The surface this nanobody covers on its target, a GntR family transcriptional regulator from a Bacillota bacterium, combines a helix with exposed hydrophobic side chains, a loop carrying two phenylalanines, a short strand and a charged helical patch. All structures and binding outcomes here are computed predictions, with no laboratory measurement behind them.

Target sequence: MDIVLSSKSPLPIYKQIEECIKSDILSRKLKGDEPLPSIRQLASSLKISVITIKNAYEELEKDGFIYSCPGKGFYVCFFTEAQLRLYKKAIVKQTIENQMSYLRPMGISEEEIKDVFKNVK

Starting nanobody: QVQLQESGGGLVQAGGSLRLSCAASGTINNIFFTGWYRQAPGKERELVASIIGRRLIDYADSVKGRFTISRDNAKNTVYLQMNSLKPEDTAVYYCAVTKALRRRSESSNRYWGQGTQVTVSS

Backbone model:
Amino acid sequence: MDIVLSSKSPLPIYKQIEECIKSDILSRKLKGDEPLPSIRQLASSLKISVITIKNAYEELEKDGFIYSCPGKGFYVCFFTEAQLRLYKKAIVKQTIENQMSYLRPMGISEEEIKDVFKNVK
Amino acid sequence: QVQLQESGGGLVQAGGSLRLSCAASGTINNIFFTGWYRQAPGKERELVASIIGRRLIDYADSVKGRFTISRDNAKNTVYLQMNSLKPEDTAVYYCAVTKALRRRSESSNRYWGQGTQVTVSS
Repeated sequence: MDIVLSSKSPLPIYKQIEECIKSDILSRKLKGDEPLPSIRQLASSLKISVITIKNAYEELEKDGFIYSCPGKGFYVCFFTEAQLRLYKKAIVKQTIENQMSYLRPMGISEEEIKDVFKNVK
Repeated sequence: QVQLQESGGGLVQAGGSLRLSCAASGTINNIFFTGWYRQAPGKERELVASIIGRRLIDYADSVKGRFTISRDNAKNTVYLQMNSLKPEDTAVYYCAVTKALRRRSESSNRYWGQGTQVTVSS
């Protein structure tokens, strides 16, 4: 599990951590029933507060990506391929709609956007 | 085991509103998918609105802008607010929940309610 934090990101640190772990789960880099580092271990490794890691782990647990076992720590939930595809499709739809909502007031047409996408690799 | 119970269906005139509720019994802490489906007579059951995780919401094109799915974790209840109802929205509405599994062991993780009838008159 590799977490890369950026001061250039508009996201708070705990949200960056959450997104990194979520991305690793969605890509299968972290697999079901896999243990995560303890809150203290990760805070030490990243040189950030324990509270920040705790917040990230709590959000991931609320979203159903990880679960806690009392006295043992946190673990990755199991997802089928169908579940991961469903989640990825929803992310794609939401991301595109957010960008379209940003672009439409600028007068950028859907045709101009489609032309750009034809050249994206 | 999880049991789901829908409520809030009924007869309403076109243009009206209804709020469906889906109360869950049992402990549900690892919900991956929550959704509302509907089935009109002679048609296949179709997904109307869904929450994936806690934050990713999706709607069928036919209801986008008119229906809102929401969830109250304290009450263990999922809602479907239906505004600007049309006769085409007439169907039995079902809620469904899919849990994220804690382990790789195979088990049933998808639960359905019994359904609630929504009838929209012209």

Residues are numbered sequentially along each chain, not by an antibody scheme. Each design mutates the running best, initially the starting nanobody, and is compared with it.

## Design 1: F32G

F32G is predicted to weaken binding greatly. In the starting design, Phe32 of CDR1 rests against the target's Phe79, Gln83 and Tyr87. With glycine there, the nanobody has no reliable modelled placement. Removing the ring probably empties a hydrophobic contact that holds the complex together, and glycine may also loosen the loop.

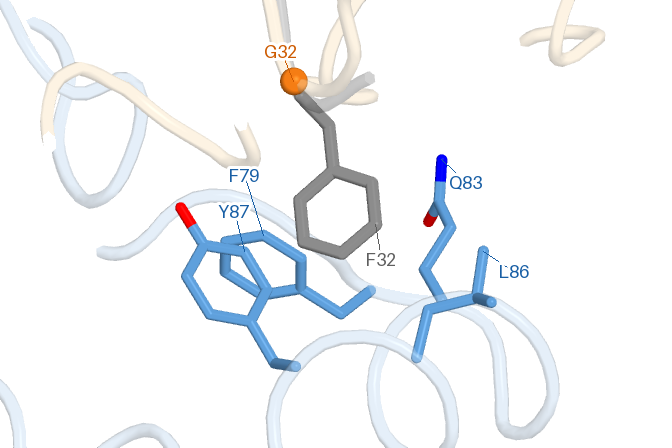
F32G beside target Phe79, Gln83, Leu86 and Tyr87, with the old side chain gray, the new one orange and target residues blue. Only one of the repeated predictions is pictured each time, with dashes for its possible hydrogen bonds; some don't hold up in repeat predictions, and the text doesn't count them.

## Design 2: L56F

L56F scores level with the running best. Leu56 in CDR2 lies along the target helix at Tyr87, Ala90, Ile91 and Gln94, and phenylalanine meets the same residues. The larger side chain fits but finds no new partner, so leucine stays.

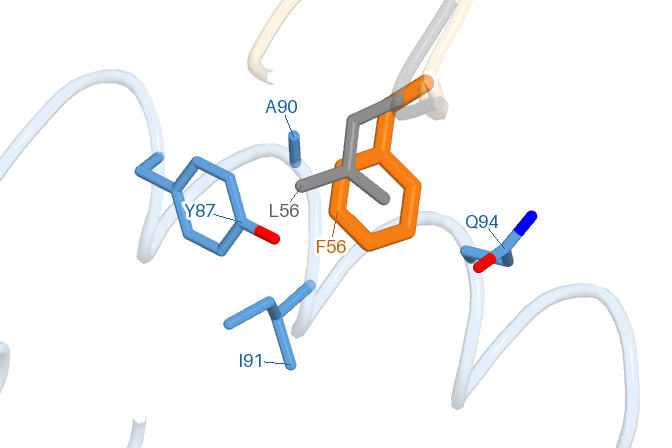
L56F with target Tyr87, Ala90, Ile91 and Gln94.

## Design 3: F32P and R54K

Together, F32P and R54K rank far lower than the running best. The nanobody's Phe32 had contacted target Phe79, Gln83 and Tyr87, while Arg54 in CDR2 lay against target Lys62 and Asp63. The mutant yields no dependable complex to inspect. Lysine preserves the charge, whereas proline removes the aromatic ring and constrains the backbone. Design 1 makes position 32 the likelier cause, although this pair cannot separate the effects.

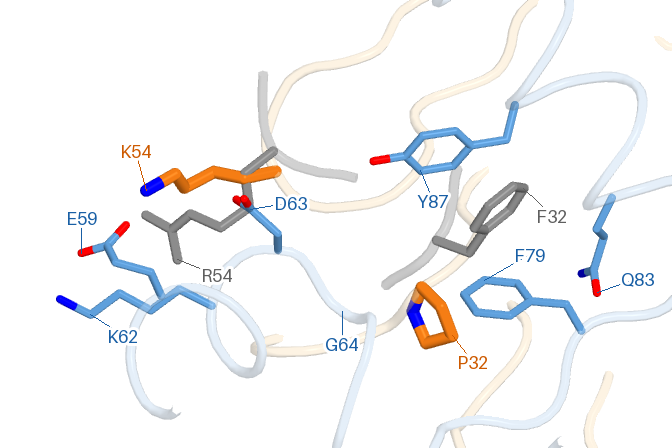
F32P and R54K with target Glu59, Lys62, Asp63, Phe79, Gln83 and Tyr87.

## Design 4: F33L

F33L leaves predicted binding essentially unchanged. Phe33 in CDR1 touches the target's Leu86, and leucine does the same. This small hydrophobic contact apparently has no need of an aromatic ring. With nothing gained, the mutation is not kept.

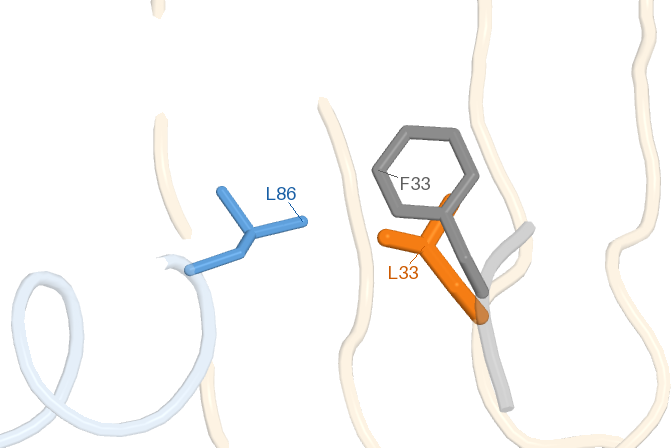
F33L next to target Leu86.

## Design 5: R54N

With R54N, the nanobody ranks about where it did. Arginine lay against the target's Lys62 and Asp63; asparagine keeps the Asp63 contact and hydrogen-bonds to the backbone of Lys62. The nanobody's Phe32 also picks up target Phe65. A short, neutral polar group seems to serve this mixed-charge patch as well as a long positive one. The starting design remains the running best.

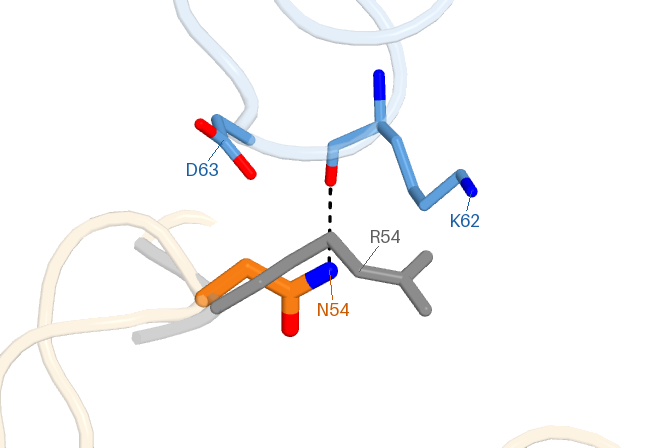
R54N with target Lys62 and Asp63.

## Design 6: I52F

I52F is predicted to strengthen binding. Ile52 in CDR2 contacts the target's Leu86 and Tyr87, and phenylalanine retains both while reaching Ala90. The broader side chain plausibly covers this hydrophobic face of the helix more fully.

Neighboring nanobody residues adjust too. Phe32 gains target Phe65, Asp58 gains target Ala90, and Arg54 forms a backbone hydrogen bond with target Asp63, while Phe33 loses target Leu86. I52F is carried forward in the new running best.

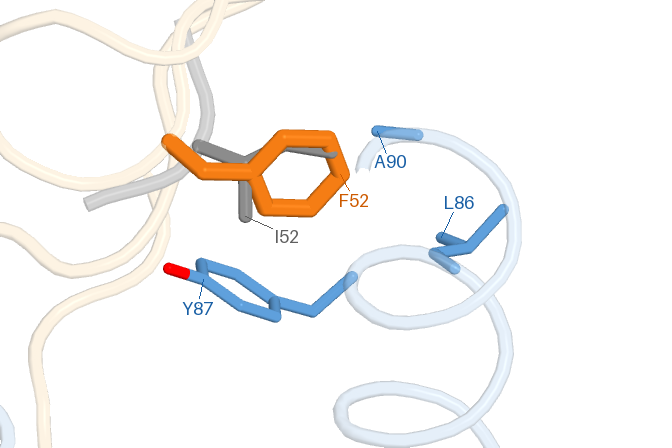
I52F against target Leu86, Tyr87 and Ala90.

## Design 7: F32Y and R103Y

The combination of F32Y and R103Y scores far below the running best. The nanobody's Phe32 was surrounded by target Phe65, Phe79, Gln83 and Tyr87, of which tyrosine keeps only Phe79. In CDR3, Arg103 merely grazed target Tyr67, Cys69 and Phe78, and its replacement makes no lasting contact.

Tyrosine's hydroxyl may be hard to accommodate in the largely nonpolar space around position 32. That would fit the lost contacts, but R103Y could share the blame.

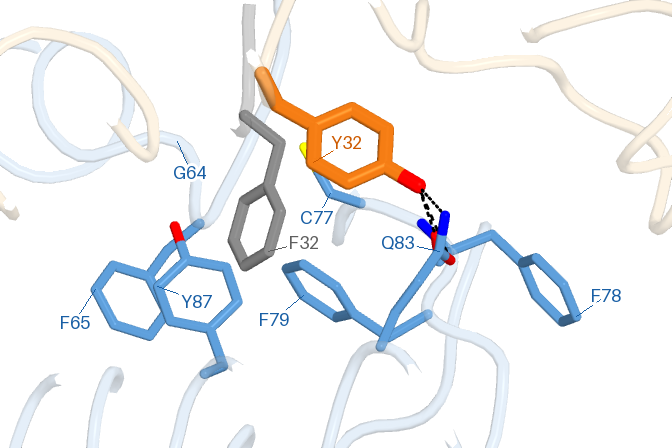
F32Y among target Phe65, Phe79, Gln83 and Tyr87.

## Design 8: T98I

T98I makes no appreciable difference to predicted binding. Thr98 in CDR3 only brushes the target's Gln83, whereas isoleucine settles against it. The nanobody's Phe33 and Ala100 also regain target Leu86 and Phe79, respectively. More contacts do not necessarily raise a design's rank, and threonine is retained.

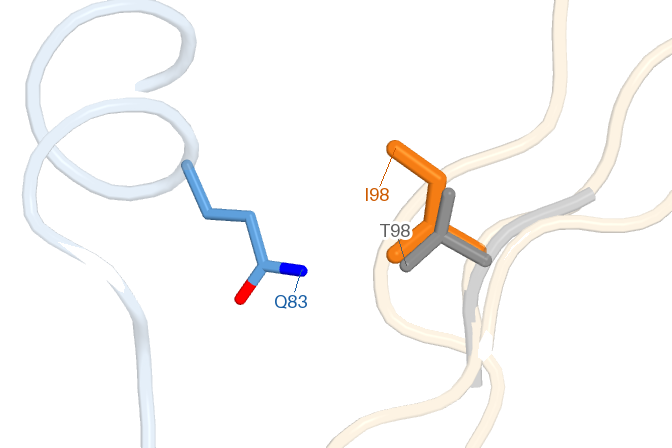
T98I beside target Gln83.

## Design 9: F32V and D58E

A large predicted loss of binding follows F32V and D58E. Beforehand, the nanobody's Phe32 contacted target Phe65, Phe79, Gln83 and Tyr87, and Asp58 in CDR2 touched target Ala90 and formed a salt bridge with target Lys93. Afterward, the model cannot settle on a binding arrangement.

Valine is hydrophobic but probably too short to replace the ring. Glutamate keeps the negative charge, yet its extra length could disturb the salt bridge, so neither mutation can be singled out.

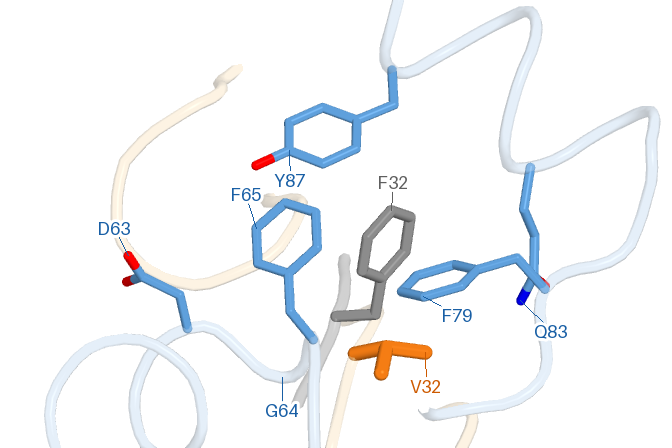
F32V with target Phe65, Phe79, Gln83 and Tyr87.

## Design 10: A100P

A100P scores above the running best. Ala100 in CDR3 sits against the target's Gly64 and Cys77, as does proline. Elsewhere, the nanobody's Asn30 gains contact with target Glu61, and its framework residue Leu47 with target Leu86.

Since the immediate partners are unchanged, the benefit may come from shape. Proline restricts the backbone and could hold CDR3 in a suitable conformation, next to the backbone hydrogen bond between nanobody residue 101 and target Phe78. The running best now carries I52F and A100P.

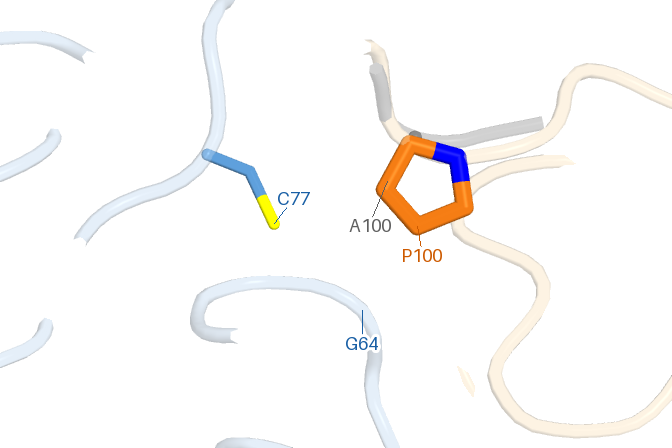
A100P against target Gly64 and Cys77.

## Design 11: L56D and L101Q

Introducing L56D with L101Q ranks the nanobody higher. Its Leu56 had spanned target Tyr87, Ala90, Ile91 and Gln94; aspartate touches only Tyr87 but adds a hydrogen bond to it. In CDR3, Gln101 preserves both of leucine's interactions with target Phe78, the close contact and the backbone-to-backbone hydrogen bond.

Both mutations replace a hydrophobic side chain with a polar one, which may help if the position is partly exposed to water. This comparison alone cannot divide the credit, and both join the running best.

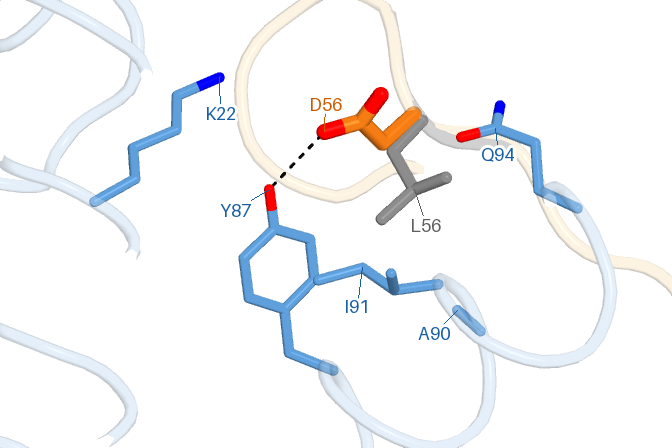
L56D with target Lys22, Tyr87, Ala90, Ile91 and Gln94.

## Design 12: T98A

T98A scores much the same as the running best and is not adopted. Like threonine, alanine at this CDR3 position makes only glancing contact with the target's Gln83. As isoleucine was also neutral, the position seems to contribute little across this range of sizes.

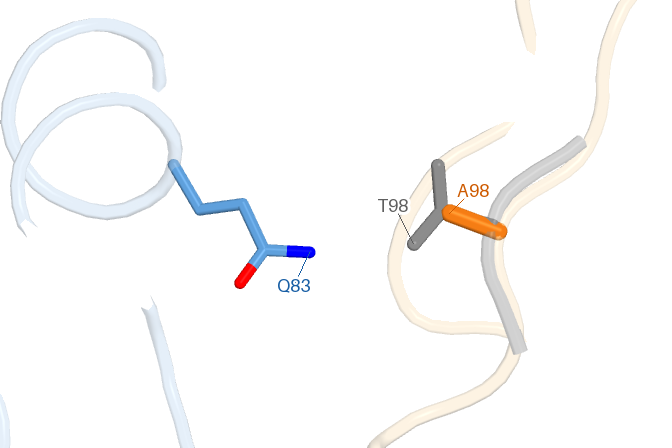
T98A near target Gln83.

## Design 13: R55T

Predicted binding holds steady with R55T. Arg55 in CDR2 forms a salt bridge with the target's Glu59 but also sits near the target's positively charged Lys15. Threonine has no persistent target contact. Losing an attraction and a repulsion together may roughly cancel, a reminder to judge a salt bridge along with its surroundings. Arginine stays.

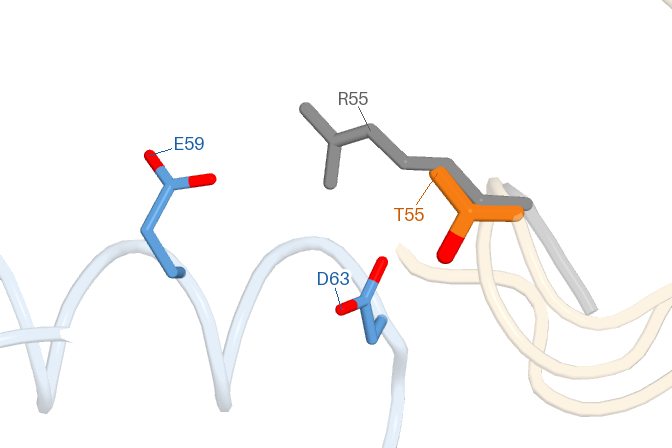
R55T with target Glu59 and Asp63.

## Design 14: N30G

N30G is predicted to weaken binding. Asn30 in CDR1 lies against the target's Glu61. Glycine gives up that contact and forms a backbone-to-backbone hydrogen bond with target Lys62, while the nanobody's Asp56 gains a salt bridge to target Lys22.

These new bonds do not account for the decline. The missing side chain, or greater flexibility close to the nanobody's Phe32, may outweigh them. Asparagine is kept.

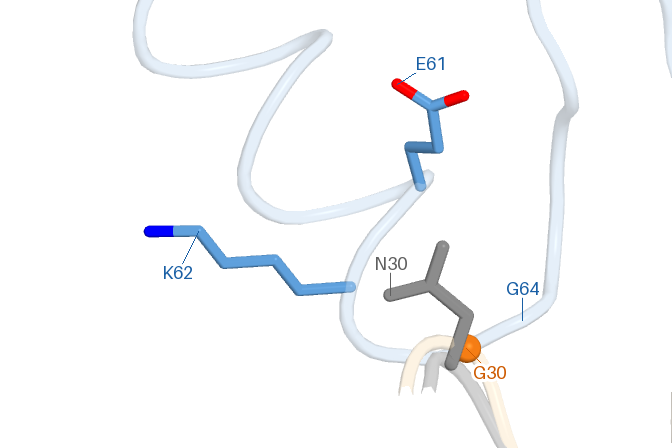
N30G with target Glu61, Lys62 and Gly64.

## Design 15: Y59W

Y59W drops the nanobody far below the running best. Tyr59 in CDR2 makes a backbone hydrogen bond with the target's Lys93, but tryptophan holds no stable contact, and the whole nanobody shifts. Its Phe52 moves from target Leu86 to Phe65 and Phe79, its Phe32 loses target Phe65, and its Leu47 loses target Leu86. Its Arg55 gains a hydrogen bond to target Tyr87.

The bulkier ring may disturb how CDR2 sits, displacing the hydrophobic contacts indirectly. Tyrosine remains.

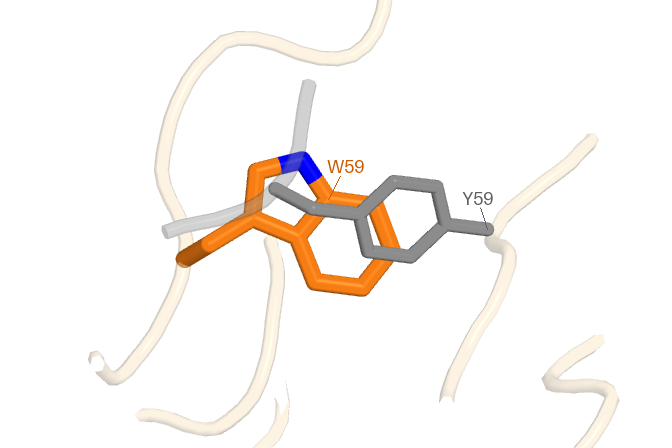
Y59W, with no target residue close enough to be drawn.

## Design 16: N29R and T34S

N29R and T34S together rank alongside the running best. Neither CDR1 position engages the target consistently, before or after mutation. The added charge and the lost methyl group presumably have little there to act on, and neither mutation is carried forward.

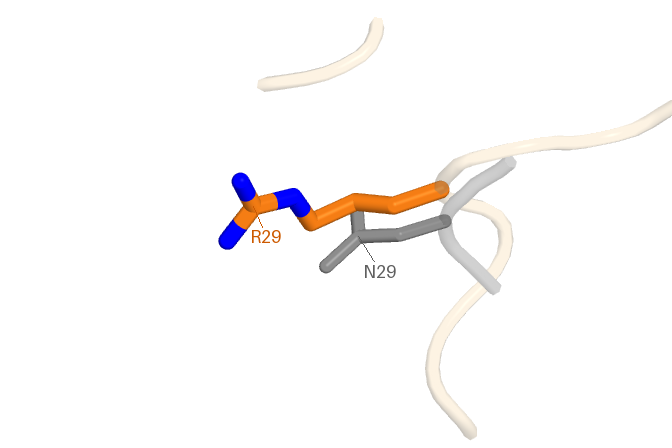
N29R, with no target residue near enough to be drawn.

## Design 17: D56L

Restoring leucine with D56L neither raises nor lowers the rank appreciably. The nanobody trades aspartate's hydrogen bond to target Tyr87 for broader contact with target Tyr87, Ala90, Ile91 and Gln94. Its framework residue Lys64 also loses a salt bridge to target Glu97. Asp56 stays in the running best.

This reversal helps interpret design 11. Because leucine and aspartate perform alike when Gln101 is present, L101Q is the likelier source of that gain, although its unchanged contacts do not explain why.

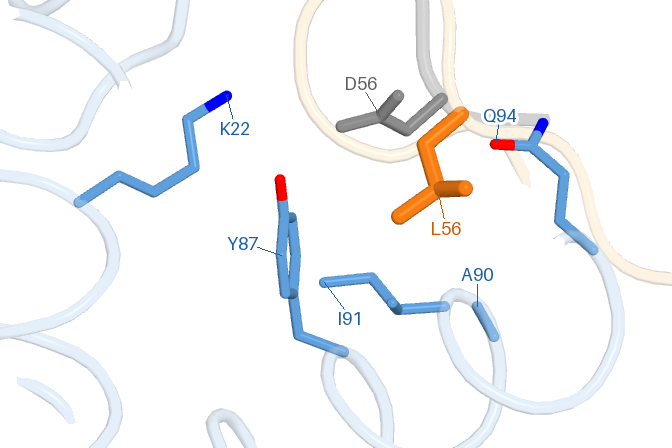
D56L with target Lys22, Tyr87, Ala90, Ile91 and Gln94.

## What this target wants from a binder

The best design overall is design 11, carrying I52F, L56D, A100P and L101Q. It ranks far higher than the starting nanobody, and its interface is predicted with confidence.

Final nanobody: QVQLQESGGGLVQAGGSLRLSCAASGTINNIFFTGWYRQAPGKERELVASIFGRRDIDYADSVKGRFTISRDNAKNTVYLQMNSLKPEDTAVYYCAVTKPQRRRSESSNRYWGQGTQVTVSS

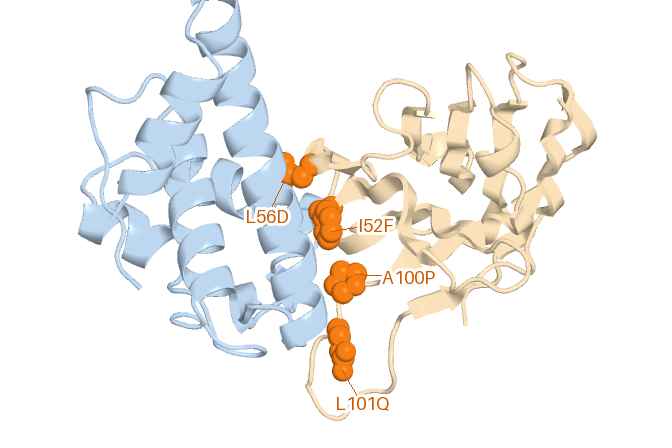
The final complex, with the target pale blue, the nanobody pale orange and side chains that differ from the start shown as orange spheres.

The predictions favor an aromatic center: nanobody Phe32 against target Phe65, Phe79 and Tyr87, and nanobody Phe52 across target Leu86, Tyr87 and Ala90. Every design replacing Phe32 scores far lower, though only glycine was tried alone.

In CDR3, they favor a compact, rigid proline at position 100 against target Gly64 and Cys77, and probably a polar glutamine at 101, with its backbone bonded to target Phe78. The best design also retains a salt bridge from nanobody Asp58 to target Lys93, whose contribution was never isolated.

Other nanobody positions are more permissive. Position 56 accepts leucine, phenylalanine or aspartate, 33 accepts leucine, and 98 accepts alanine or isoleucine. Positions 54 and 55 can each exchange arginine for a smaller polar residue. The mutations the predictions argue against are those that remove Phe32, reduce Asn30 to glycine or enlarge Tyr59 to tryptophan.